The target is the ascorbate-specific phosphotransferase enzyme IIA component.

Target sequence: MSLCDLINESNIVISTAENLSVDAALDITCSTLIEQGKVETRYLEAIKAKHKEIGAFYVLAPRIAMPHARPEEGVNEASLQVTVFKHGVDLESEDNGDVFFSVTLAAKDADNHIQTIVALSELFQNEQDIEAIIASESKREIQAILNKY

Starting binder: MDIEDIKKAIMEFFKEDGYSEEELEEILGDPDKMQEFMEELFKEQGMSEEALEILNAAFDVFKSKASDPETQLKNALILFLIIVILYKLFKRKR

Predicted structure:
């Protein structure tokens, strides 16, 4: 599956909230997936629980996070959510600073997600597109960028 | 993303798996060693050869996108980071 198969405006969130706690930020990163029944609430709780155990394991680099938990922890359907935090959020990651761009990953099995992994890798290699996504005020514009992958 | 940030993130995923920092630094400094390591990890998990062929092709493509070794390494590291996340999600508990 490619990004354009998994992402449309209904699973893109642009948040203007400030001073979010870790738990509140994670709520937002899974919000459309829970609303659509793609994941159960326990998926979100699994991410929060693992954060309490080992820290911000889902922060991949400065500005960028990929929240995820295990498939058996509540994934109903393979899905992604893109979340932009316009003002950044401190997810308590050592040395990474605030997160502005998040892609929540809900995977059911490894074989069916390989092409999605490759597409995400291409996106994460393109700093210009990531910065354009962060600067955008339009879900339609964000989707158009993501459709390139 | 810079190379050291990506390496740090990958090392955190292997922190409790019994690999020394020296072993991981050697692997993560060489795209070919990363590719071999990925194959070993996924063969242990029983991943299909079809999935491995796709991942190997992706390594080849990402290396060929750039002519300079540092960018080639960076691209390989980004791919490997996301592959490691997938591996950890489906790793069988013992």
């Amino acid at each position: 599956m490619s990004l354009c198969d998994l992402i449309n405006e209904s699973n893109i969130v642009i948040s203007t909230a400030e001073n979010l706690s870790v738990d509140a930020a994670l709520d937002i990163t899974c919000s459309t997936l829970i609303e659509q029944g793609k994941v159960e609430t326990r998926y979100l709780e699994a991410i929060k629980a693992k954060h309490k155990e080992i820290g911000a394991f889902y922060v991949l680099a400065p500005r960028i996070a990929m929240p995820h938990a295990r498939p058996e922890e509540g994934v109903n359907e393979a899905s992604l959510q893109v979340t932009v935090f316009k003002h950044g959020v401190d997810l308590e990651s050592e040395d990474n600073g605030d997160v502005f761009f998040s892609v929540t990953l809900a995977a059911k099995d490894a074989d069916n997600h390989i092409q999605t992994i490759v597409a995400l890798s291409e996106l994460f290699q393109n700093e210009q597109d990531i910065e354009a996504i962060i600067a955008s005020e339009s879900k339609r514009e964000i989707q158009a960028i993501l459709n390139k992958y | 993303m810079d190379i050291e940030d990506i390496k740090k993130a990958i090392m955190e995923f292997f922190k409790e798996d019994g690999y020394s920092e020296e072993e991981l630094e050697e692997i993560l400094g060489d795209p070919d060693k990363m590719q071999e390591f990925m194959e070993e990890l996924f063969k242990e998990q029983g991943m299909s050869e079809e999935a491995l062929e796709i991942l190997n092709a992706a390594f080849d493509v990402f290396k060929s996108k750039a002519s300079d070794p540092e960018t080639q390494l960076k691209n390989a590291l980004i791919l490997f980071l996301i592959i490691v996340i997938l591996y950890k999600l489906f790793k069988r508990k013992r």

All structures and binding effects described here are computed predictions, and none has been measured.

## Step 1: L89Y+F90W+K93M

Q: On binder helix 5, L89 touches target H68, A69 and R70, and F90 touches target P71 and A107 through A110. Loop residue K93 has no steady partner. Does binding get worse or better with L89Y+F90W+K93M?

A: Much worse, most likely. No reliable complex emerges. Larger rings may crowd the target's loops, but no single edit can be blamed. The starting binder remains the template, the best design so far.

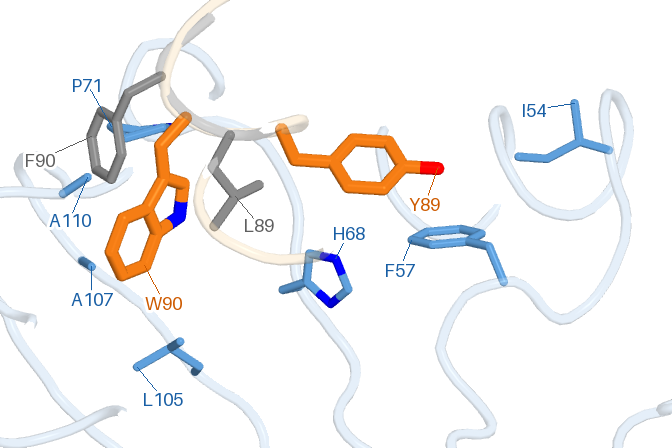
L89Y and F90W near target H68, P71 and A107, with old side chains gray, new ones orange and target residues blue. Throughout, dashed lines are the polar contacts of just the one model drawn; the text goes by what most predictions agree on, which may be fewer bonds.

## Step 2: M1H+I54L+L86G+F90Y

Q: Binder M1 touches target A61, I64 and E127. I54 meets target I114, while L86 and F90 share target A110. Is M1H+I54L+L86G+F90Y harmful or helpful to the complex?

A: Very harmful, the prediction says, leaving the binder's placement uncertain. Glycine removes a greasy side chain and can loosen a helix, though it is only one of four suspects.

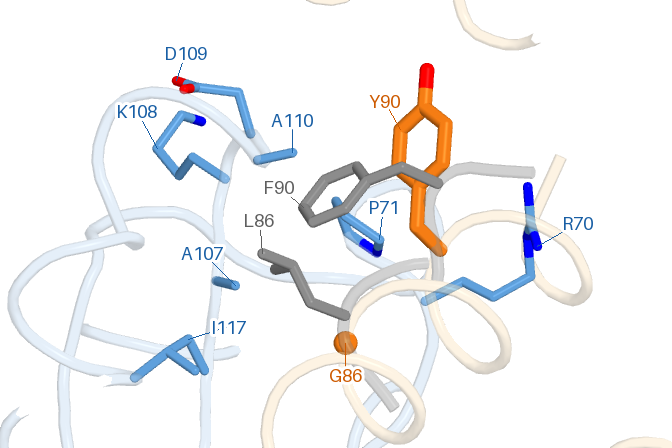
F90Y and L86G, overlaid on the earlier pose, near target P71, A110 and I117.

## Step 3: A58L

Q: A58, on binder helix 4, rests against target V118. Does A58L weaken or strengthen the grip?

A: It is predicted to weaken it greatly, with no convincing docked arrangement. There is probably too little room here for leucine.

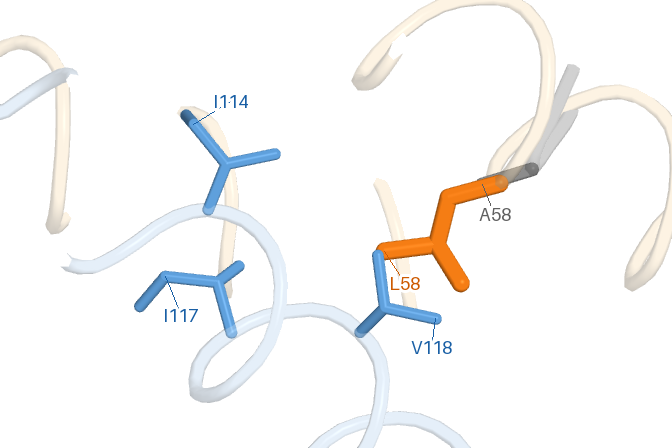
A58L, overlaid on the earlier pose, beside target I114, I117 and V118.

## Step 4: I54M

Q: I54, also on binder helix 4, leans on target I114. True or false: relative to the template, I54M would favor binding.

A: False; predicted binding hardly changes. Methionine keeps target I114 and reaches Q115, while binder M47 loses target A110 and binder A58 loses target V118. Gains and losses may cancel, and the template stays.

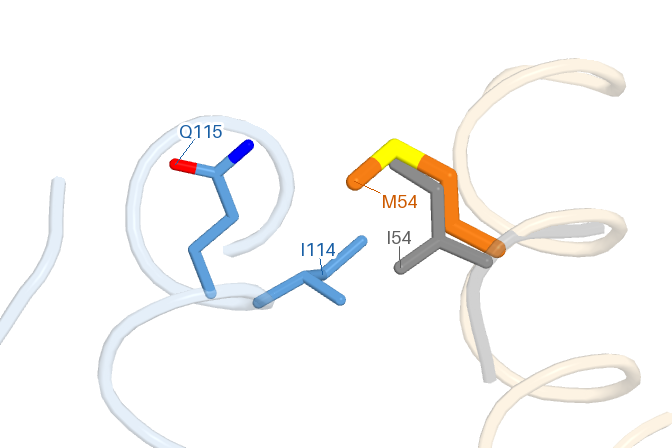
I54M beside target I114 and Q115.

## Step 5: L55V

Q: Neighboring binder L55 also contacts target I114. Would L55V help or hurt the interaction?

A: Neither, really, in the model. Valine still reaches target I114, suggesting that a smaller greasy side chain suffices. The edit is not kept.

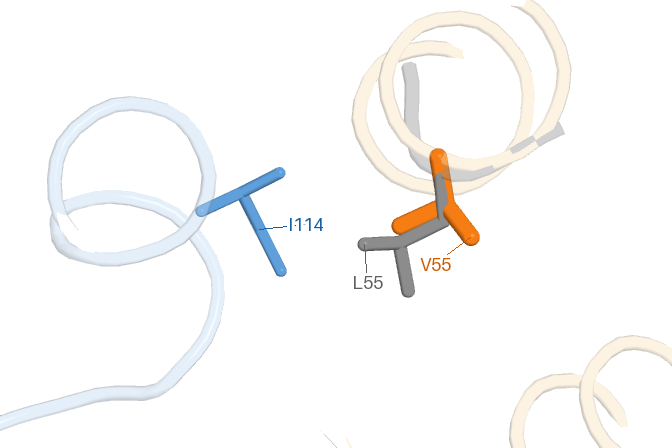
L55V beside target I114.

## Step 6: S48N+L55F+N75M

Q: Binder loop residue S48 hydrogen-bonds to target D111, L55 meets target I114, and N75 hydrogen-bonds to target Q125 through a backbone contact. Does binding get worse or better with S48N+L55F+N75M?

A: Much worse, most likely. The model finds no dependable fit. Disturbed hydrogen bonds or phenylalanine's bulk could be responsible.

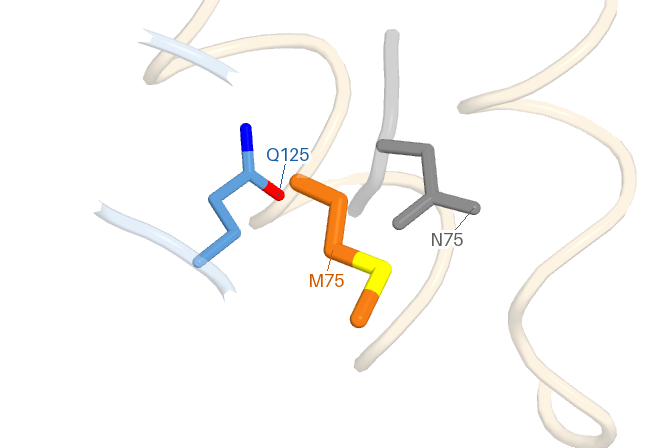
N75M beside target Q125.

## Step 7: I82L

Q: I82, midway along binder helix 5, sits against target I117, L120, S121 and F124. Is I82L harmful or helpful?

A: Very helpful, by prediction. Leucine keeps those partners and adds target M66, while binder L79 gains target V118. Leucine branches farther from the backbone than isoleucine, which probably suits this hydrophobic hollow better. This becomes the template.

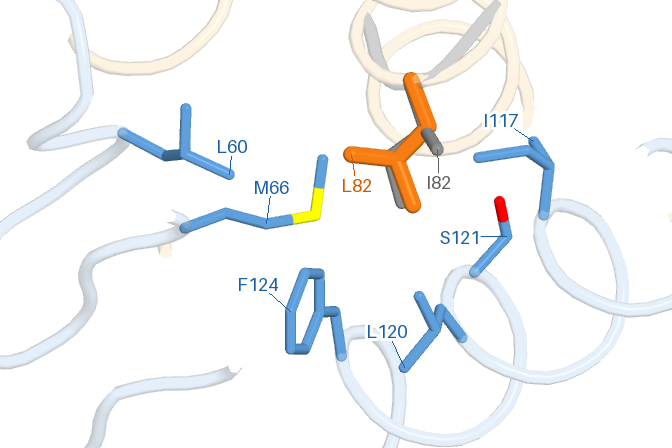
I82L among target M66, I117, L120, S121 and F124.

## Step 8: A51G+L55F+L82V

Q: Binder A51 grazes target D111 and I114, L55 contacts target I114, and L82 occupies the hollow. Does A51G+L55F+L82V weaken or strengthen the grip?

A: A sharp weakening is predicted, and the docking becomes unreliable. Valine may underfill the hollow, but glycine in a helix and the recurring L55F are also plausible causes.

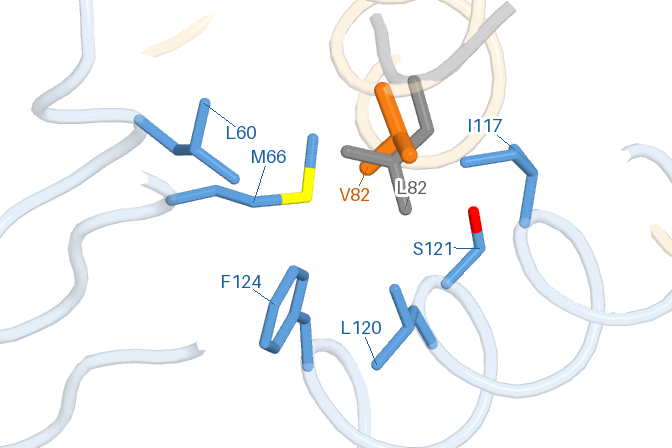
L82V among target M66, I117, L120 and F124.

## Step 9: S48Y+L81Y+L89D

Q: Binder S48 bonds to target D111, L81 touches target L60, and L89 lies along target H68 to R70. True or false: S48Y+L81Y+L89D would favor binding.

A: False; it is expected to disfavor binding strongly, and no trustworthy complex forms. Aspartate puts charge where leucine packed, and either tyrosine might crowd its surroundings.

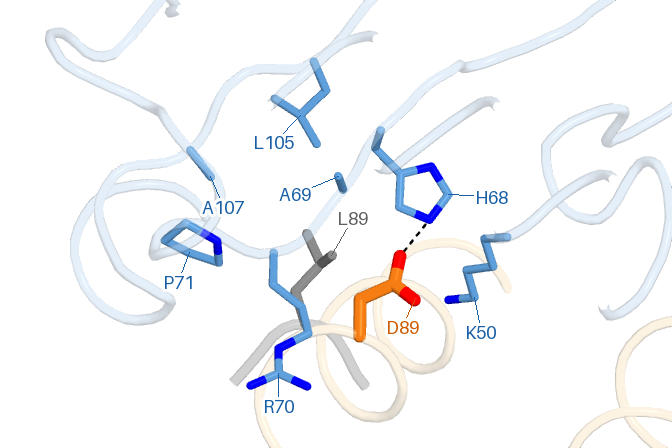
L89D near target H68, A69 and R70.

## Step 10: E16M

Q: Binder loop residue E16 has no lasting target contact. Would E16M help or hurt?

A: Neither, the model suggests. Methionine finds no partner either, presumably lying too far away. The template is unchanged.

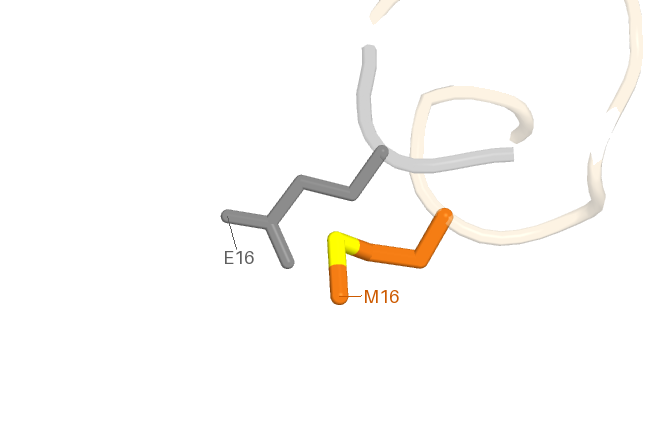
E16M, with no target residue near enough to draw.

## Step 11: L55Y+A58L+L81F+F90H

Q: Binder L55, A58 and L81 touch target I114, V118 and L60 respectively, and F90 meets target P71 and A107 through A110. Does binding get worse or better with L55Y+A58L+L81F+F90H?

A: Much worse, most likely, with no settled binding position. A58L was damaging alone and may be enough to explain this, so little is learned about the others.

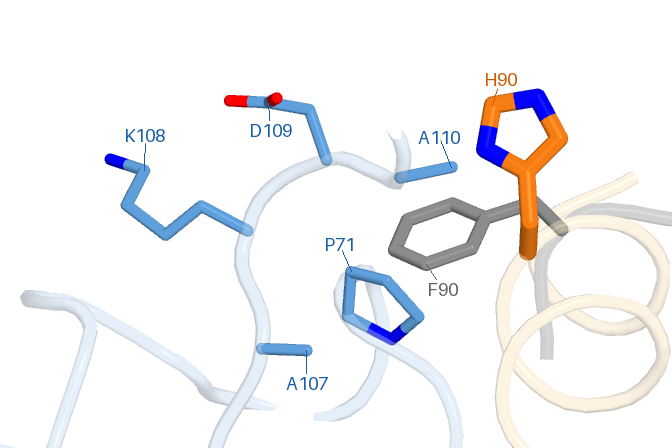
F90H, overlaid on the earlier pose, near target P71 and A107 through A110.

## Step 12: E39I+K74R+L89I

Q: E39, on binder helix 3, has no steady partner. K74 forms a salt bridge with target E127, and L89 touches target H68, A69 and R70. Is E39I+K74R+L89I harmful or helpful?

A: Helpful, as modelled, and all three edits enter the template. I39 makes no steady contact, R74 keeps the salt bridge, and I89 retains target H68 and the backbone bond to R70 but loses A69. Binder F42, M47 and I54 gain contacts, while L55 and L82 each lose one. These shifts do not clearly explain the improvement.

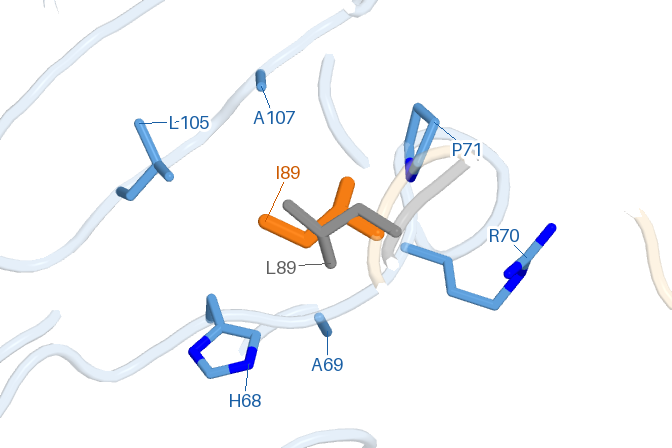
L89I near target H68, R70 and L105.

## Step 13: M47L

Q: Binder loop residue M47 covers target A110, D111 and I114. Does M47L weaken or strengthen the grip?

A: Neither; the predicted grip is essentially unchanged. Leucine loses target D111 but keeps A110 and I114, so the hydrophobic contacts may matter most. The template keeps methionine.

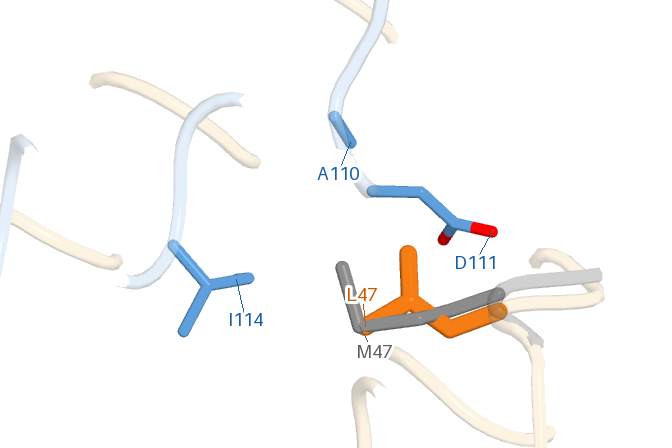
M47L beside target A110, D111 and I114.

## Step 14: A9V+F13Y+L79F+K88M

Q: On binder helix 1, A9 brushes target L60 and F13 touches target L60 and H68. On helix 5, L79 meets target V118 and S121, and K88 has a backbone hydrogen bond with target R70. True or false: A9V+F13Y+L79F+K88M would favor binding.

A: True, by prediction, and all four carry forward. V9 now packs against target L60, and Y13 trades its packing for a hydrogen bond to the backbone of target F57. F79 adds target I117, and M88 preserves the bond to target R70. Fuller hydrophobic coverage and the new bond may both contribute, though no edit is tested alone.

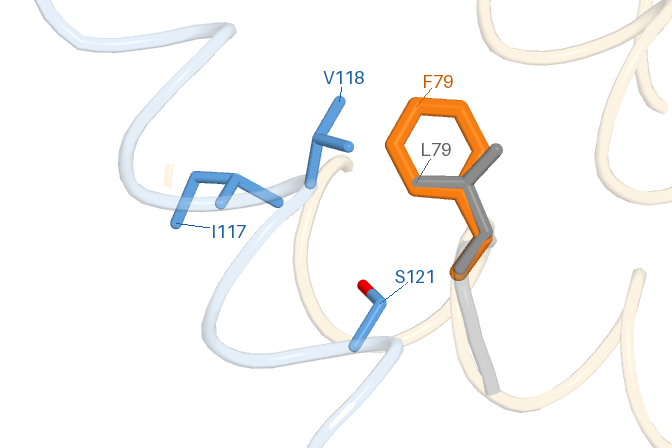
L79F against target I117, V118 and S121.

## Step 15: M47L+A57K+L86H

Q: Binder M47 covers target A110, D111 and I114, A57 has no steady partner, and L86 touches target A110 and H113. Would M47L+A57K+L86H help or hurt?

A: Neither, really, as computed. L47 keeps the same partners and K57 finds none. H86 adds target I114 and I117 and hydrogen-bonds to the backbone of target A110, but binder F79 and I83 lose target I117. The exchange may be even, and the template stays.

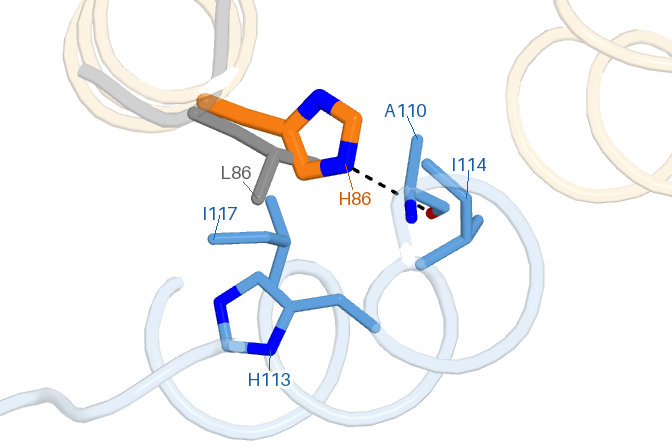
L86H among target A110, H113, I114 and I117.

## Step 16: M47K+F62Y+L86A

Q: Binder M47 and L86 both meet target A110, while F62, on helix 4, spans target V118, S121, E122 and Q125. Does binding get worse or better with M47K+F62Y+L86A?

A: Much worse, most likely. K47 loses target I114 and only skims A110 and D111. Y62 loses target V118 and S121, and A86 touches only target I117. Thinner hydrophobic packing at all three sites is a plausible cause.

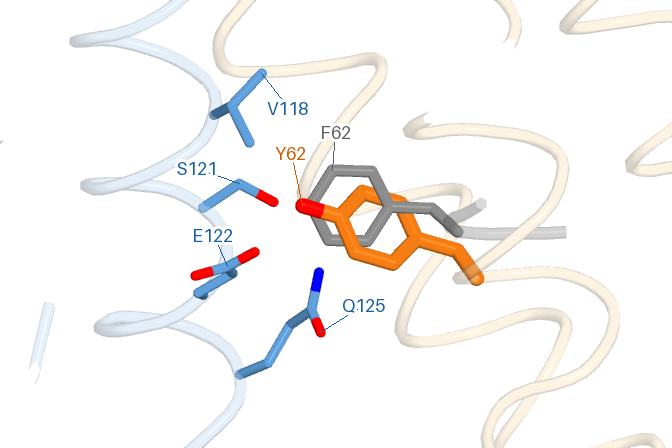
F62Y near target V118, S121, E122 and Q125.

## What this target wants

The best design comes from step 14 and carries A9V+F13Y+E39I+K74R+L79F+I82L+K88M+L89I. It is predicted to bind far better than the starting binder.

Final binder: MDIEDIKKVIMEYFKEDGYSEEELEEILGDPDKMQEFMIELFKEQGMSEEALEILNAAFDVFKSKASDPETQLRNALIFFLLIVILYMIFKRKR

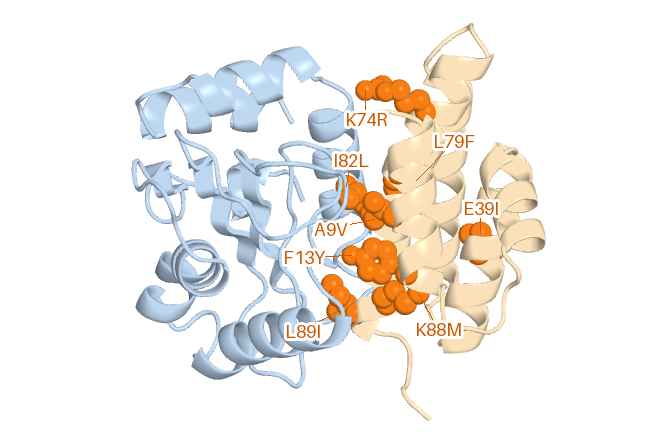
The final complex, with the target pale blue, the binder pale orange and changed side chains as orange spheres.

The predictions favor a mostly hydrophobic face on binder helix 5. The clearest preference is leucine at binder position 82, against target M66, I117, L120 and F124. Binder I78, F79 and I85 surround it, while I89 and F90 meet the target loops around H68 and A107. Binder position 86 accommodates leucine or, in one combination, histidine.

Beside this face, the predictions favor methionine or leucine at binder 47, nonaromatic greasy residues at 54 and 55 near target I114, a small residue at 58, and keeping F62. Binder V9 covers target L60. Polar anchors in the final model join binder K8 to target D95, Y13 to the target F57 backbone, S48 to target D111, and binder 88, 89 and 91 to target R70 through backbone hydrogen bonds.

The firmest thing to avoid is leucine's bulk at binder 58. Aromatics at binder 55 or 81, shrinking 82 or 86, charge at 47 or 89, and replacing F90 also accompany large predicted losses, but only in combinations, so those warnings are less certain.